Redesigning a helical minibinder for a CBS domain-containing protein

The target is a CBS domain-containing protein from Rhodobacterales. Its binding site runs along a largely nonpolar helical surface, with a cluster of basic side chains at one end and two glutamates toward the other.

Target sequence: MYVKAVLGAKGFETYTVAPDDSVLTALQLFNDKKIGFAVVKGAGGEPLGGVSEREICKALADPDSAGRQTPVRDVMTTEVVTCAPDDNLIKIMALMTKKRSRHMLVCDAEGLCGVISIGDVVKHRLDEIMREEEELLKYIDGTGYSA

Starting binder sequence: MSPDEKRELRLLKELYRRLALVAKEFEQNAAVIRAGVKSPKSKRAFFKRKRELDQAIVELREFLAEFERN

Computed backbone of the complex, before any changes:
């Protein structure tokens, strides 16, 4: 069970914002794409960090904030945890827990491949178990295909 | 990470660990059936384990829905 399998199931599309984008821009992206996290990329395409809906909300609760015009770089985390497409899901579950991160950047030799959340991992495992259960039920009922 | 977020993550891990244990027991019972031991007793055990697995799946799914809203 590998990270790349989870990416294949959820999709490889990675949503990004620039460090000078406003948090309003990031929130609009989150609402439009139904996501809660984006990678912050510099002008050269380098991953600088990550920004989440949760962290934006915490930052905006500060009465001294610049509000919706606050630059993403001022609220983003630069301590984004990374993994590889071939990493084992058990390893990344442990790593996300140890690092207290709900998201990880998936990177290979060519750069950023995607983003994975702890929810993505759990959903993928549930789907696998449900498919295995269904296949076995068909075998017991005599309707399953034996390979 | 806030104390509430740490508690939520710990609960998710515990539910996931419990699912893994129940799934392992289900798979072990299924292996007996796949080896050709299809008796009324082994079928009853299979459906008992299936119900246990289905309940664990529902519990984790419901928690995950609440977890991701926060």
């Amino acid at each position: 069970m590998y990270v790349k399998a989870v990416l294949g199931a959820k999709g490889f599309e990675t949503y990004t914002v620039a460090p000078d984008d406003s948090v309003l821009t990031a929130l609009q992206l989150f609402n439009d794409k139904k996501i809660g996290f984006a990678v912050v990329k510099g002008a050269g395409g380098e991953p600088l960090g990550g920004v989440s809906e949760r962290e934006i909300c915490k930052a905006l609760a500060d009465p001294d904030s610049a509000g919706r015009q606050t630059p993403v770089r001022d609220v983003m985390t630069t301590e984004v945890v990374t993994c590889a497409p071939d990493d084992n899901l058990i390893k990344i579950m442990a790593l996300m827990t140890k690092k207290r991160s709900r998201h990880m950047l998936v990177c290979d030799a060519e750069g950023l491949c995607g983003v994975i959340s702890i929810g993505d991992v759990v959903k993928h495992r549930l789907d696998e178990i449900m498919r295995e259960e269904e296949e076995l039920l068909k075998y017991i009922d005599g309707t399953g295909y034996s390979a | 990470m806030s104390p509430d977020e740490k508690r939520e993550l710990r609960l998710l891990k515990e539910l996931y660990r419990r699912l893994a244990l129940v799934a392992k027991e289900f798979e072990q019972n299924a292996a007996v059936i796949r080896a050709g031991v299809k008796s009324p007793k082994s079928k009853r055990a299979f459906f008992k384990r299936k119900r246990e697995l289905d309940q664990a799946i529902v519990e984790l799914r419901e928690f995950l829905a609440e977890f991701e809203r926060n």

The 70-residue binder lays two helices against this site. Every replacement is made in the binder, and each variant is compared with the current lead, the best design up to that point. All structures and outcomes are computed predictions, not laboratory measurements.

The first variant carries Y16L in helix 1, where the tyrosine rests against target M93, V122 and R125. It is predicted to be as good a binder as the starting design, which remains the lead. The leucine keeps only V122, but binder R61 gains a salt bridge to target D127, which may offset the loss.

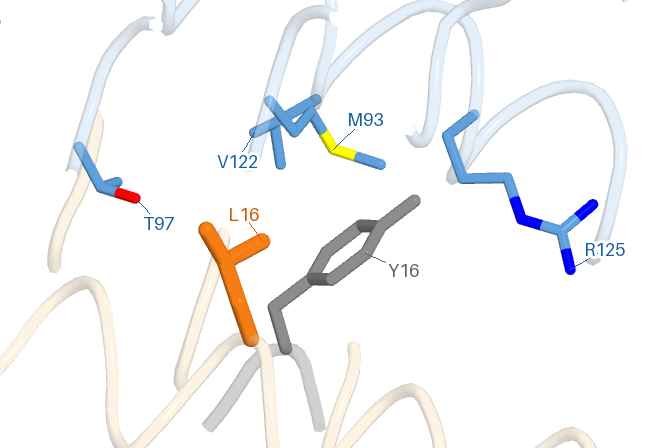
Y16L, with the old side chain in gray, the new one in orange and target M93, T97, V122 and R125 in blue. Each close-up shows one of several predicted models, with close polar atoms joined by dashes; some don't hold up in repeat predictions, and the text doesn't count them.

N70Q lengthens the binder's C-terminal residue, whose backbone hydrogen-bonds to target R54. Against the current lead, it likely ties on predicted binding and is not kept. Glutamine makes the same bond, as is reasonable for a main-chain interaction.

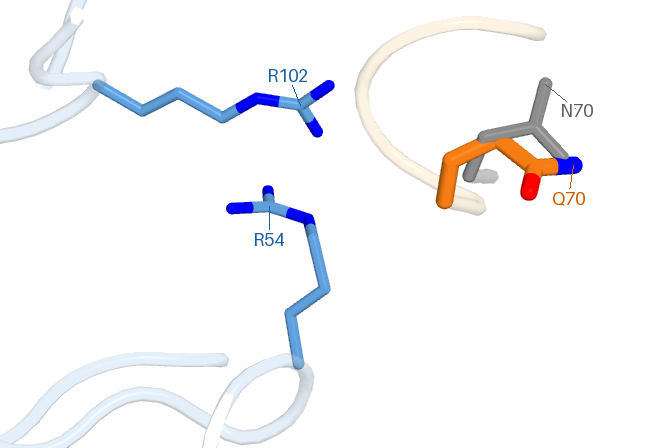
N70Q with target R54 and R102.

D54N removes a helix 2 charge that lies close to the like charge of target E133. The replacement is predicted to render the binder far less potent and is dropped. Relieving repulsion might seem helpful, but the variant cannot be placed on the target with confidence, so no contacts explain the result.

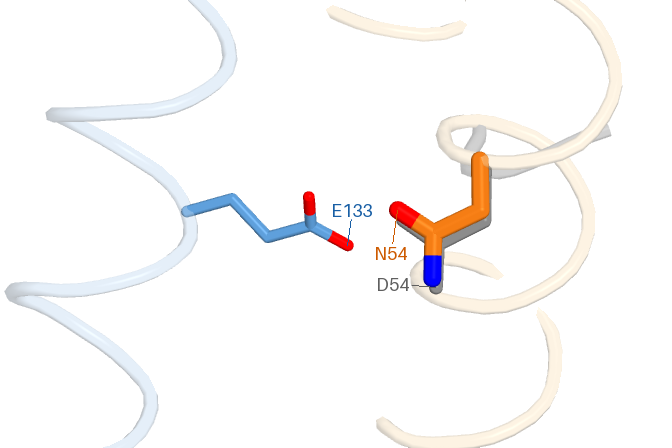
D54N laid onto the earlier design's pose, with target E133.

F26S and F46Y alter one phenylalanine in each helix. F26 touches target E133 and L136, while F46 meets target L136, L137 and I140. Predicted affinity goes up sharply, and this variant becomes the current lead. S26 hydrogen-bonds to E133, and Y46 retains L137 and I140. The whole binder also shifts, bringing its E8 against target R102 and its L12 against target R100. A hydroxyl plausibly suits the target glutamate better than a phenyl ring does, although this comparison cannot separate the two replacements.

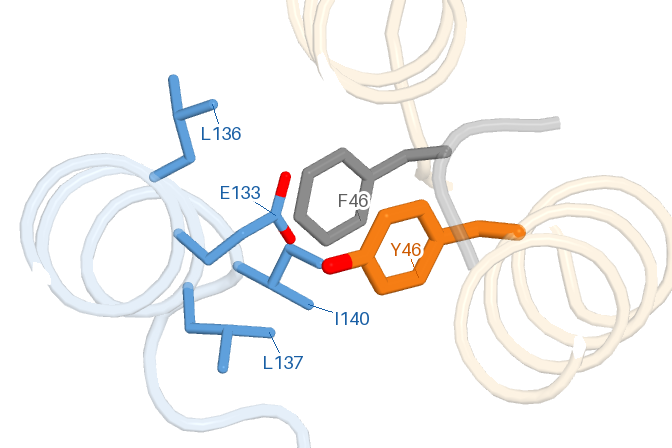
F46Y with target E133, L136, L137 and I140.

Q28E adds a charge at a helix 1 position with no lasting target contact. It is predicted to leave binding unchanged and is set aside. The glutamate finds no steady partner either, which probably accounts for the tie.

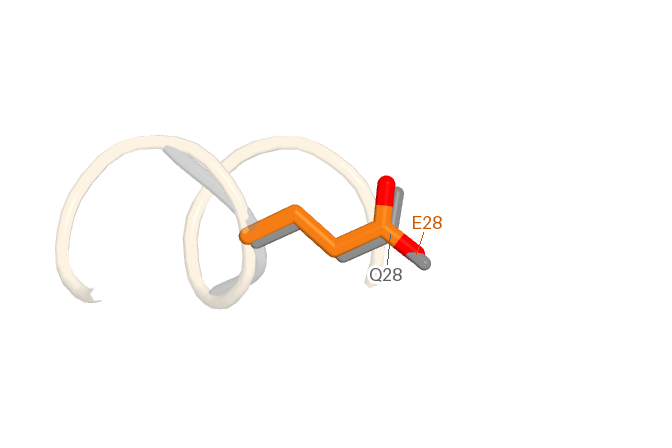
Q28E, with no target residue close enough to be drawn.

The next variant combines E8K and L64N. In helix 1, E8 forms salt bridges with target R54 and R102 and touches R100; in helix 2, L64 covers target G119, V122 and K123. In the model, this form performs far worse than the current lead and is discarded. K8 only grazes R54 and R102, N64 keeps just V122, and binder E68 loses its salt bridge to K123. Either a positive charge among arginines or a polar amide in place of nonpolar packing could be responsible.

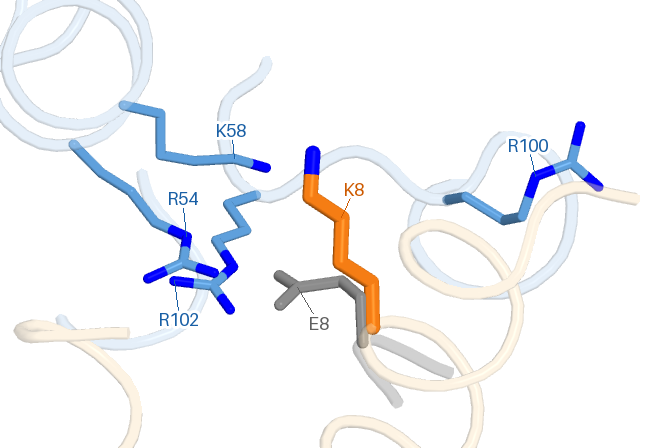
E8K with target R54, K58, R100 and R102.

F47L is paired with N70Q. In the current lead, F47 of helix 2 reaches target Y145 and A147, and the N70 backbone bonds to target R54. The variant is expected to bind as well as the lead, which stays in place. L47 has no consistent contact, while the Q70 backbone bonds to both target R54 and R102. The ring at position 47 therefore appears dispensable, at least in this pairing.

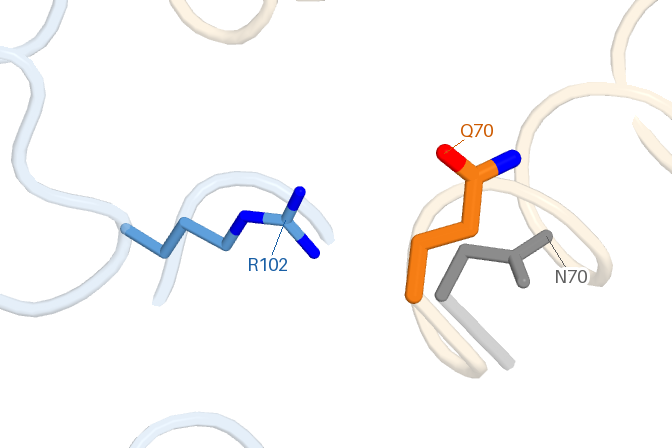
N70Q with target R102.

Y16L is now made in the lead carrying S26 and Y46, where Y16 touches only target M93. It likely wins on predicted binding, and the variant becomes the current lead. Leucine keeps M93 and adds target I118, while binder I57 gains target M130. The same replacement was neutral in the starting design, so the shifted pose presumably lets a branched aliphatic side chain fit this nonpolar patch better. The value of a replacement can depend on the changes that precede it.

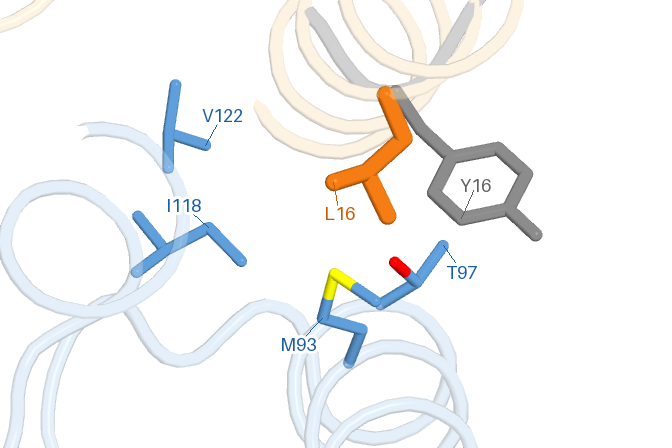
Y16L with target M93, T97, I118 and V122.

F67Q replaces a ring near the end of helix 2 that lies against target R102 and I118; the F67 backbone also bonds to R102. The change renders the binder less potent in the prediction and is not kept. Glutamine still hydrogen-bonds to R102 but loses both packing contacts, suggesting that a polar bond alone cannot substitute for the surface the ring covers.

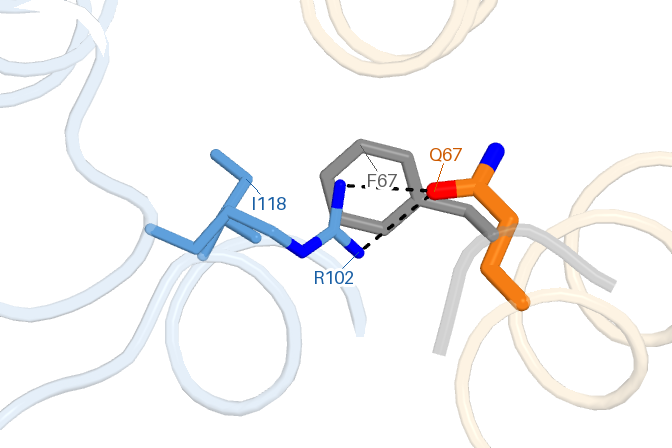
F67Q with target R102 and I118.

I57V and F67E together change that same ring and a helix 2 isoleucine that touches target L126 and M130. Predicted affinity goes down steeply, and the lead stands. V57 retains both partners, whereas E67 scarcely reaches target R102, and binder N70 loses its bond to target R54. Given the result for F67Q, loss of the ring is the likelier cause, though the valine may contribute.

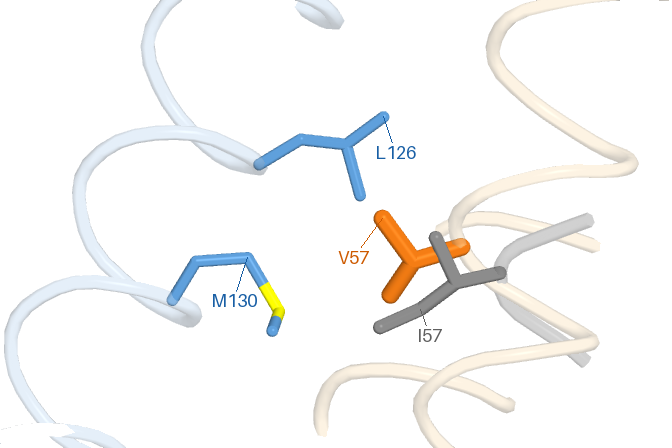
I57V with target L126 and M130.

L12M and R61Q change a helix 1 leucine lying against target R100 and I118 and a helix 2 arginine lying against target L126 and M130. The pair is predicted to leave binding unchanged and is not adopted. M12 adds target M96 and T97, while Q61 gives up M130. The gain and loss may cancel, or both may be small.

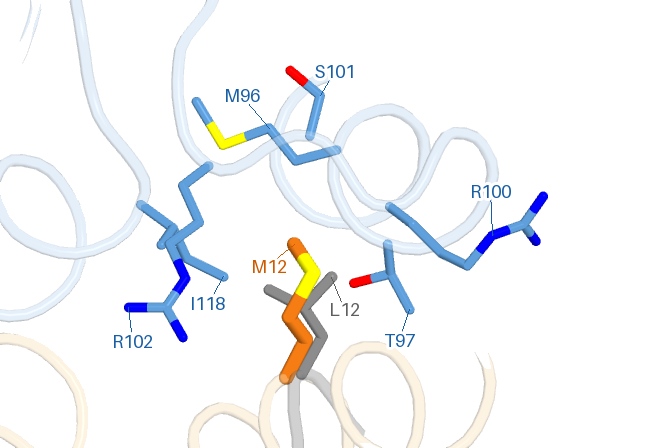
L12M with target M96, T97, R100, S101, R102 and I118.

A23E enlarges a helix 1 residue that only brushes target R125 and I129. In the model, this form performs on a par with the current lead, so alanine stays. The glutamate forms a salt bridge with R125, but binder I57 loses target M130. A surface salt bridge often gains little over the same charges in water, which may be the case here.

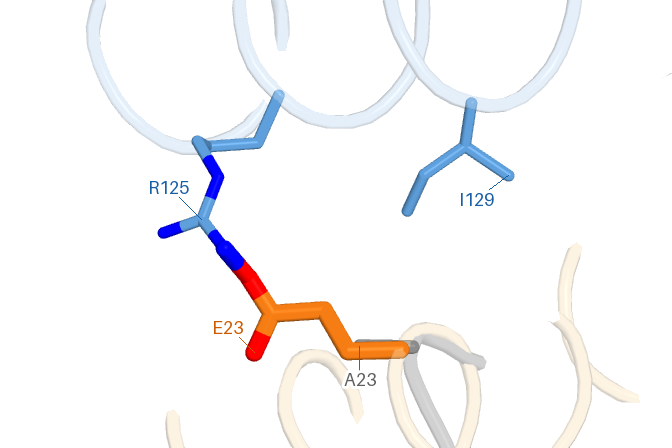
A23E with target R125 and I129.

L11A trims a helix 1 leucine that skims target R102, and the accompanying E68Q neutralizes a helix 2 glutamate paired with target K123. The variant is predicted to be as good a binder as the current lead and is not carried forward. A11 makes no regular contact, and Q68 only grazes target R102, G119 and K123. Neither the leucine nor this peripheral salt bridge seems essential.

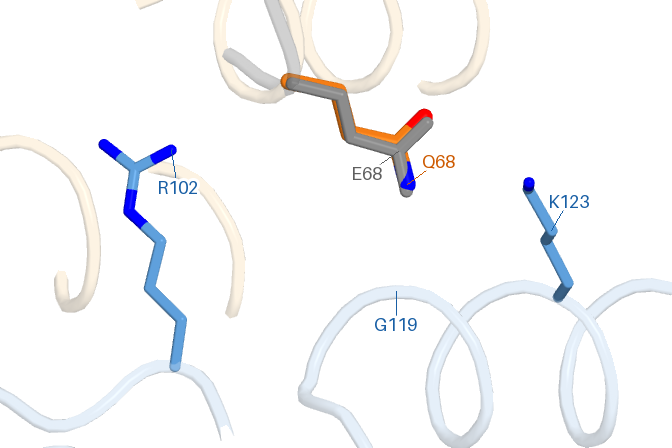
E68Q with target R102, G119 and K123.

A23W and L60V enlarge the alanine near target R125 and I129 and shorten a helix 2 leucine seated on target V122 and L126. The pair likely loses on predicted binding by a wide margin and is dropped. The binder shifts, W23 finds no stable partner, and V60 meets target R125 instead of the nonpolar pair. The tryptophan's bulk, the valine's shorter reach or both may unseat the helices.

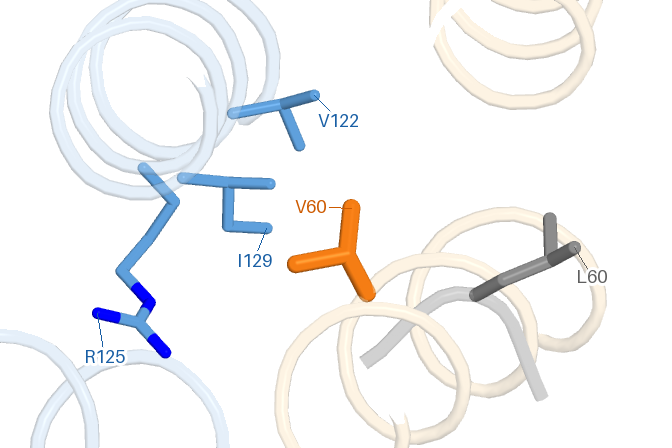
L60V, with the old binder laid onto the new pose beside target V122, R125 and I129.

L12Y and L64F put aromatic rings in place of two leucines, the first touching target R100 and I118 and the second target V122 and K123. They are predicted to render the binder less potent and are not kept. Y12 adds target M96, T97 and R102 and a hydrogen bond to the S101 backbone, while F64 trades K123 for target I118 and G119. These gains do not explain the outcome. The rings may disturb neighboring interactions, since binder M1 loses its packing with R100 and binder E8 its packing with R102.

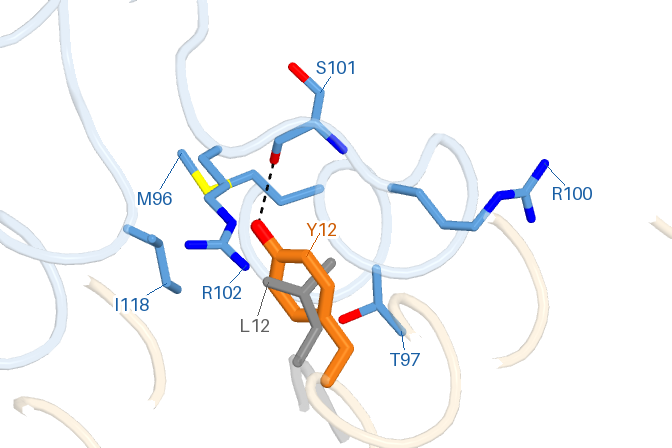
L12Y with target M96, T97, R100, S101, R102 and I118.

Y46F restores the original residue where tyrosine now hydrogen-bonds to target E133 and touches I140. Predicted affinity stays about the same, and the lead keeps tyrosine. F46 lacks the hydrogen bond but contacts target L137 and I140. The hydroxyl thus seems unnecessary, which points to F26S as the likelier source of the earlier joint gain, although the lead has since acquired L16.

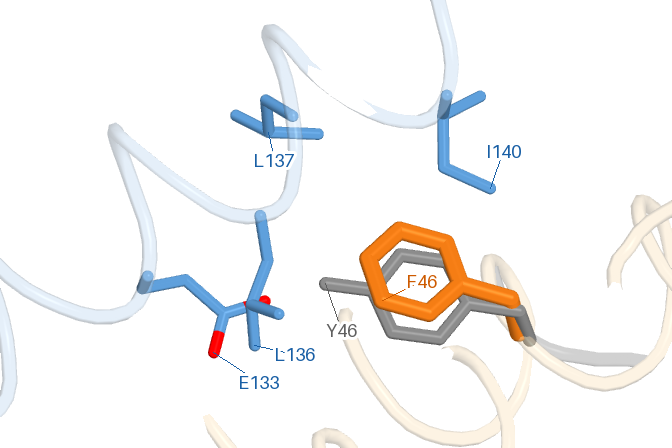
Y46F with target E133, L136, L137 and I140.

K43Q replaces a helix 2 lysine that leans on target I140. It is predicted to leave binding unchanged and is set aside. Glutamine loses the contact, which probably matters little because binder I33 and Y46 also cover I140.

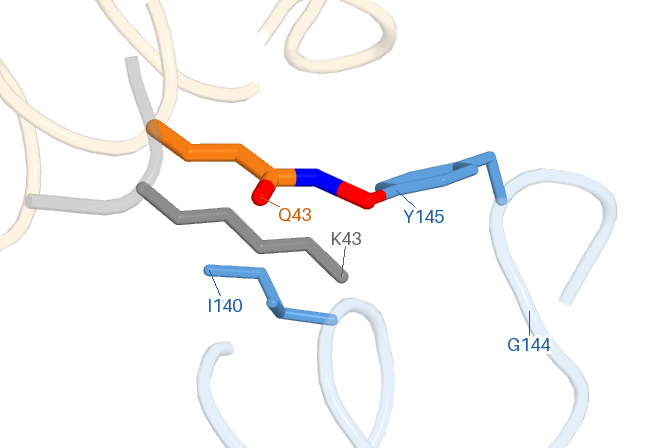
K43Q with target I140, G144 and Y145.

L15G removes a helix 1 side chain that sits on target I118 and V122. In the model, this form performs far worse than the current lead and is discarded. Glycine holds neither partner, and binder I57 and L64 lose target M130 and K123, respectively. Lost nonpolar packing and glycine's tendency to destabilize helices are both plausible causes.

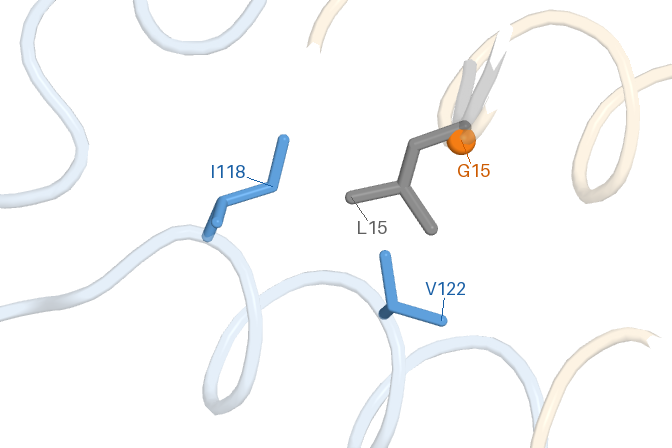
L15G with target I118 and V122.

The best design overall carries Y16L, F26S and F46Y. Its interface is modelled with confidence, and it is predicted to bind far better than the starting design.

Final binder sequence: MSPDEKRELRLLKELLRRLALVAKESEQNAAVIRAGVKSPKSKRAYFKRKRELDQAIVELREFLAEFERN

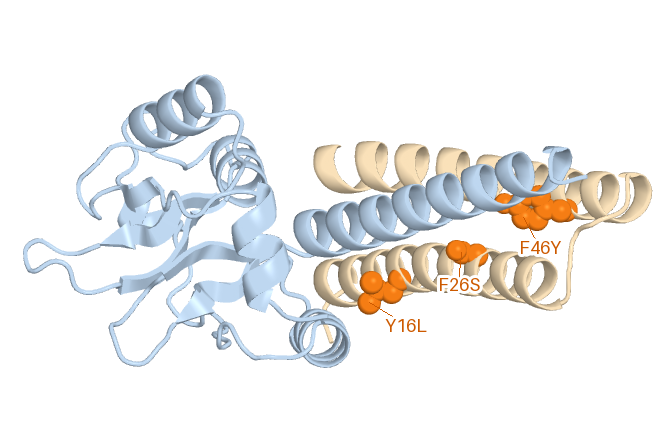
The final complex, with the target in pale blue, the binder in pale orange and the side chains that differ from the start as orange spheres.

Against this target, the predictions favor an aliphatic core, with binder L12, L15 and L16 around target M93, I118 and V122, and binder I57, L60 and L64 along target V122, L126 and M130. At the basic end, they favor phenylalanine at binder position 67, against target R102 and I118, and glutamate at position 8, paired with target R54 and R102. Near target E133, they favor a small polar residue at binder position 26, with either tyrosine or phenylalanine at 46. The evidence is most direct for positions 15, 16, 46 and 67, which were changed singly.

The predictions tolerate the changes tried at binder positions 11, 28, 43, 47, 61, 68 and 70, and extra contacts alone do not reliably help. They argue against glycine at 15, a polar side chain at 67 and, for reasons that remain unclear, asparagine in place of binder D54. On the less certain evidence of paired replacements, they also disfavor a positive charge at 8, tryptophan at 23 with valine at 60, asparagine at 64, and aromatic rings at 12 and 64.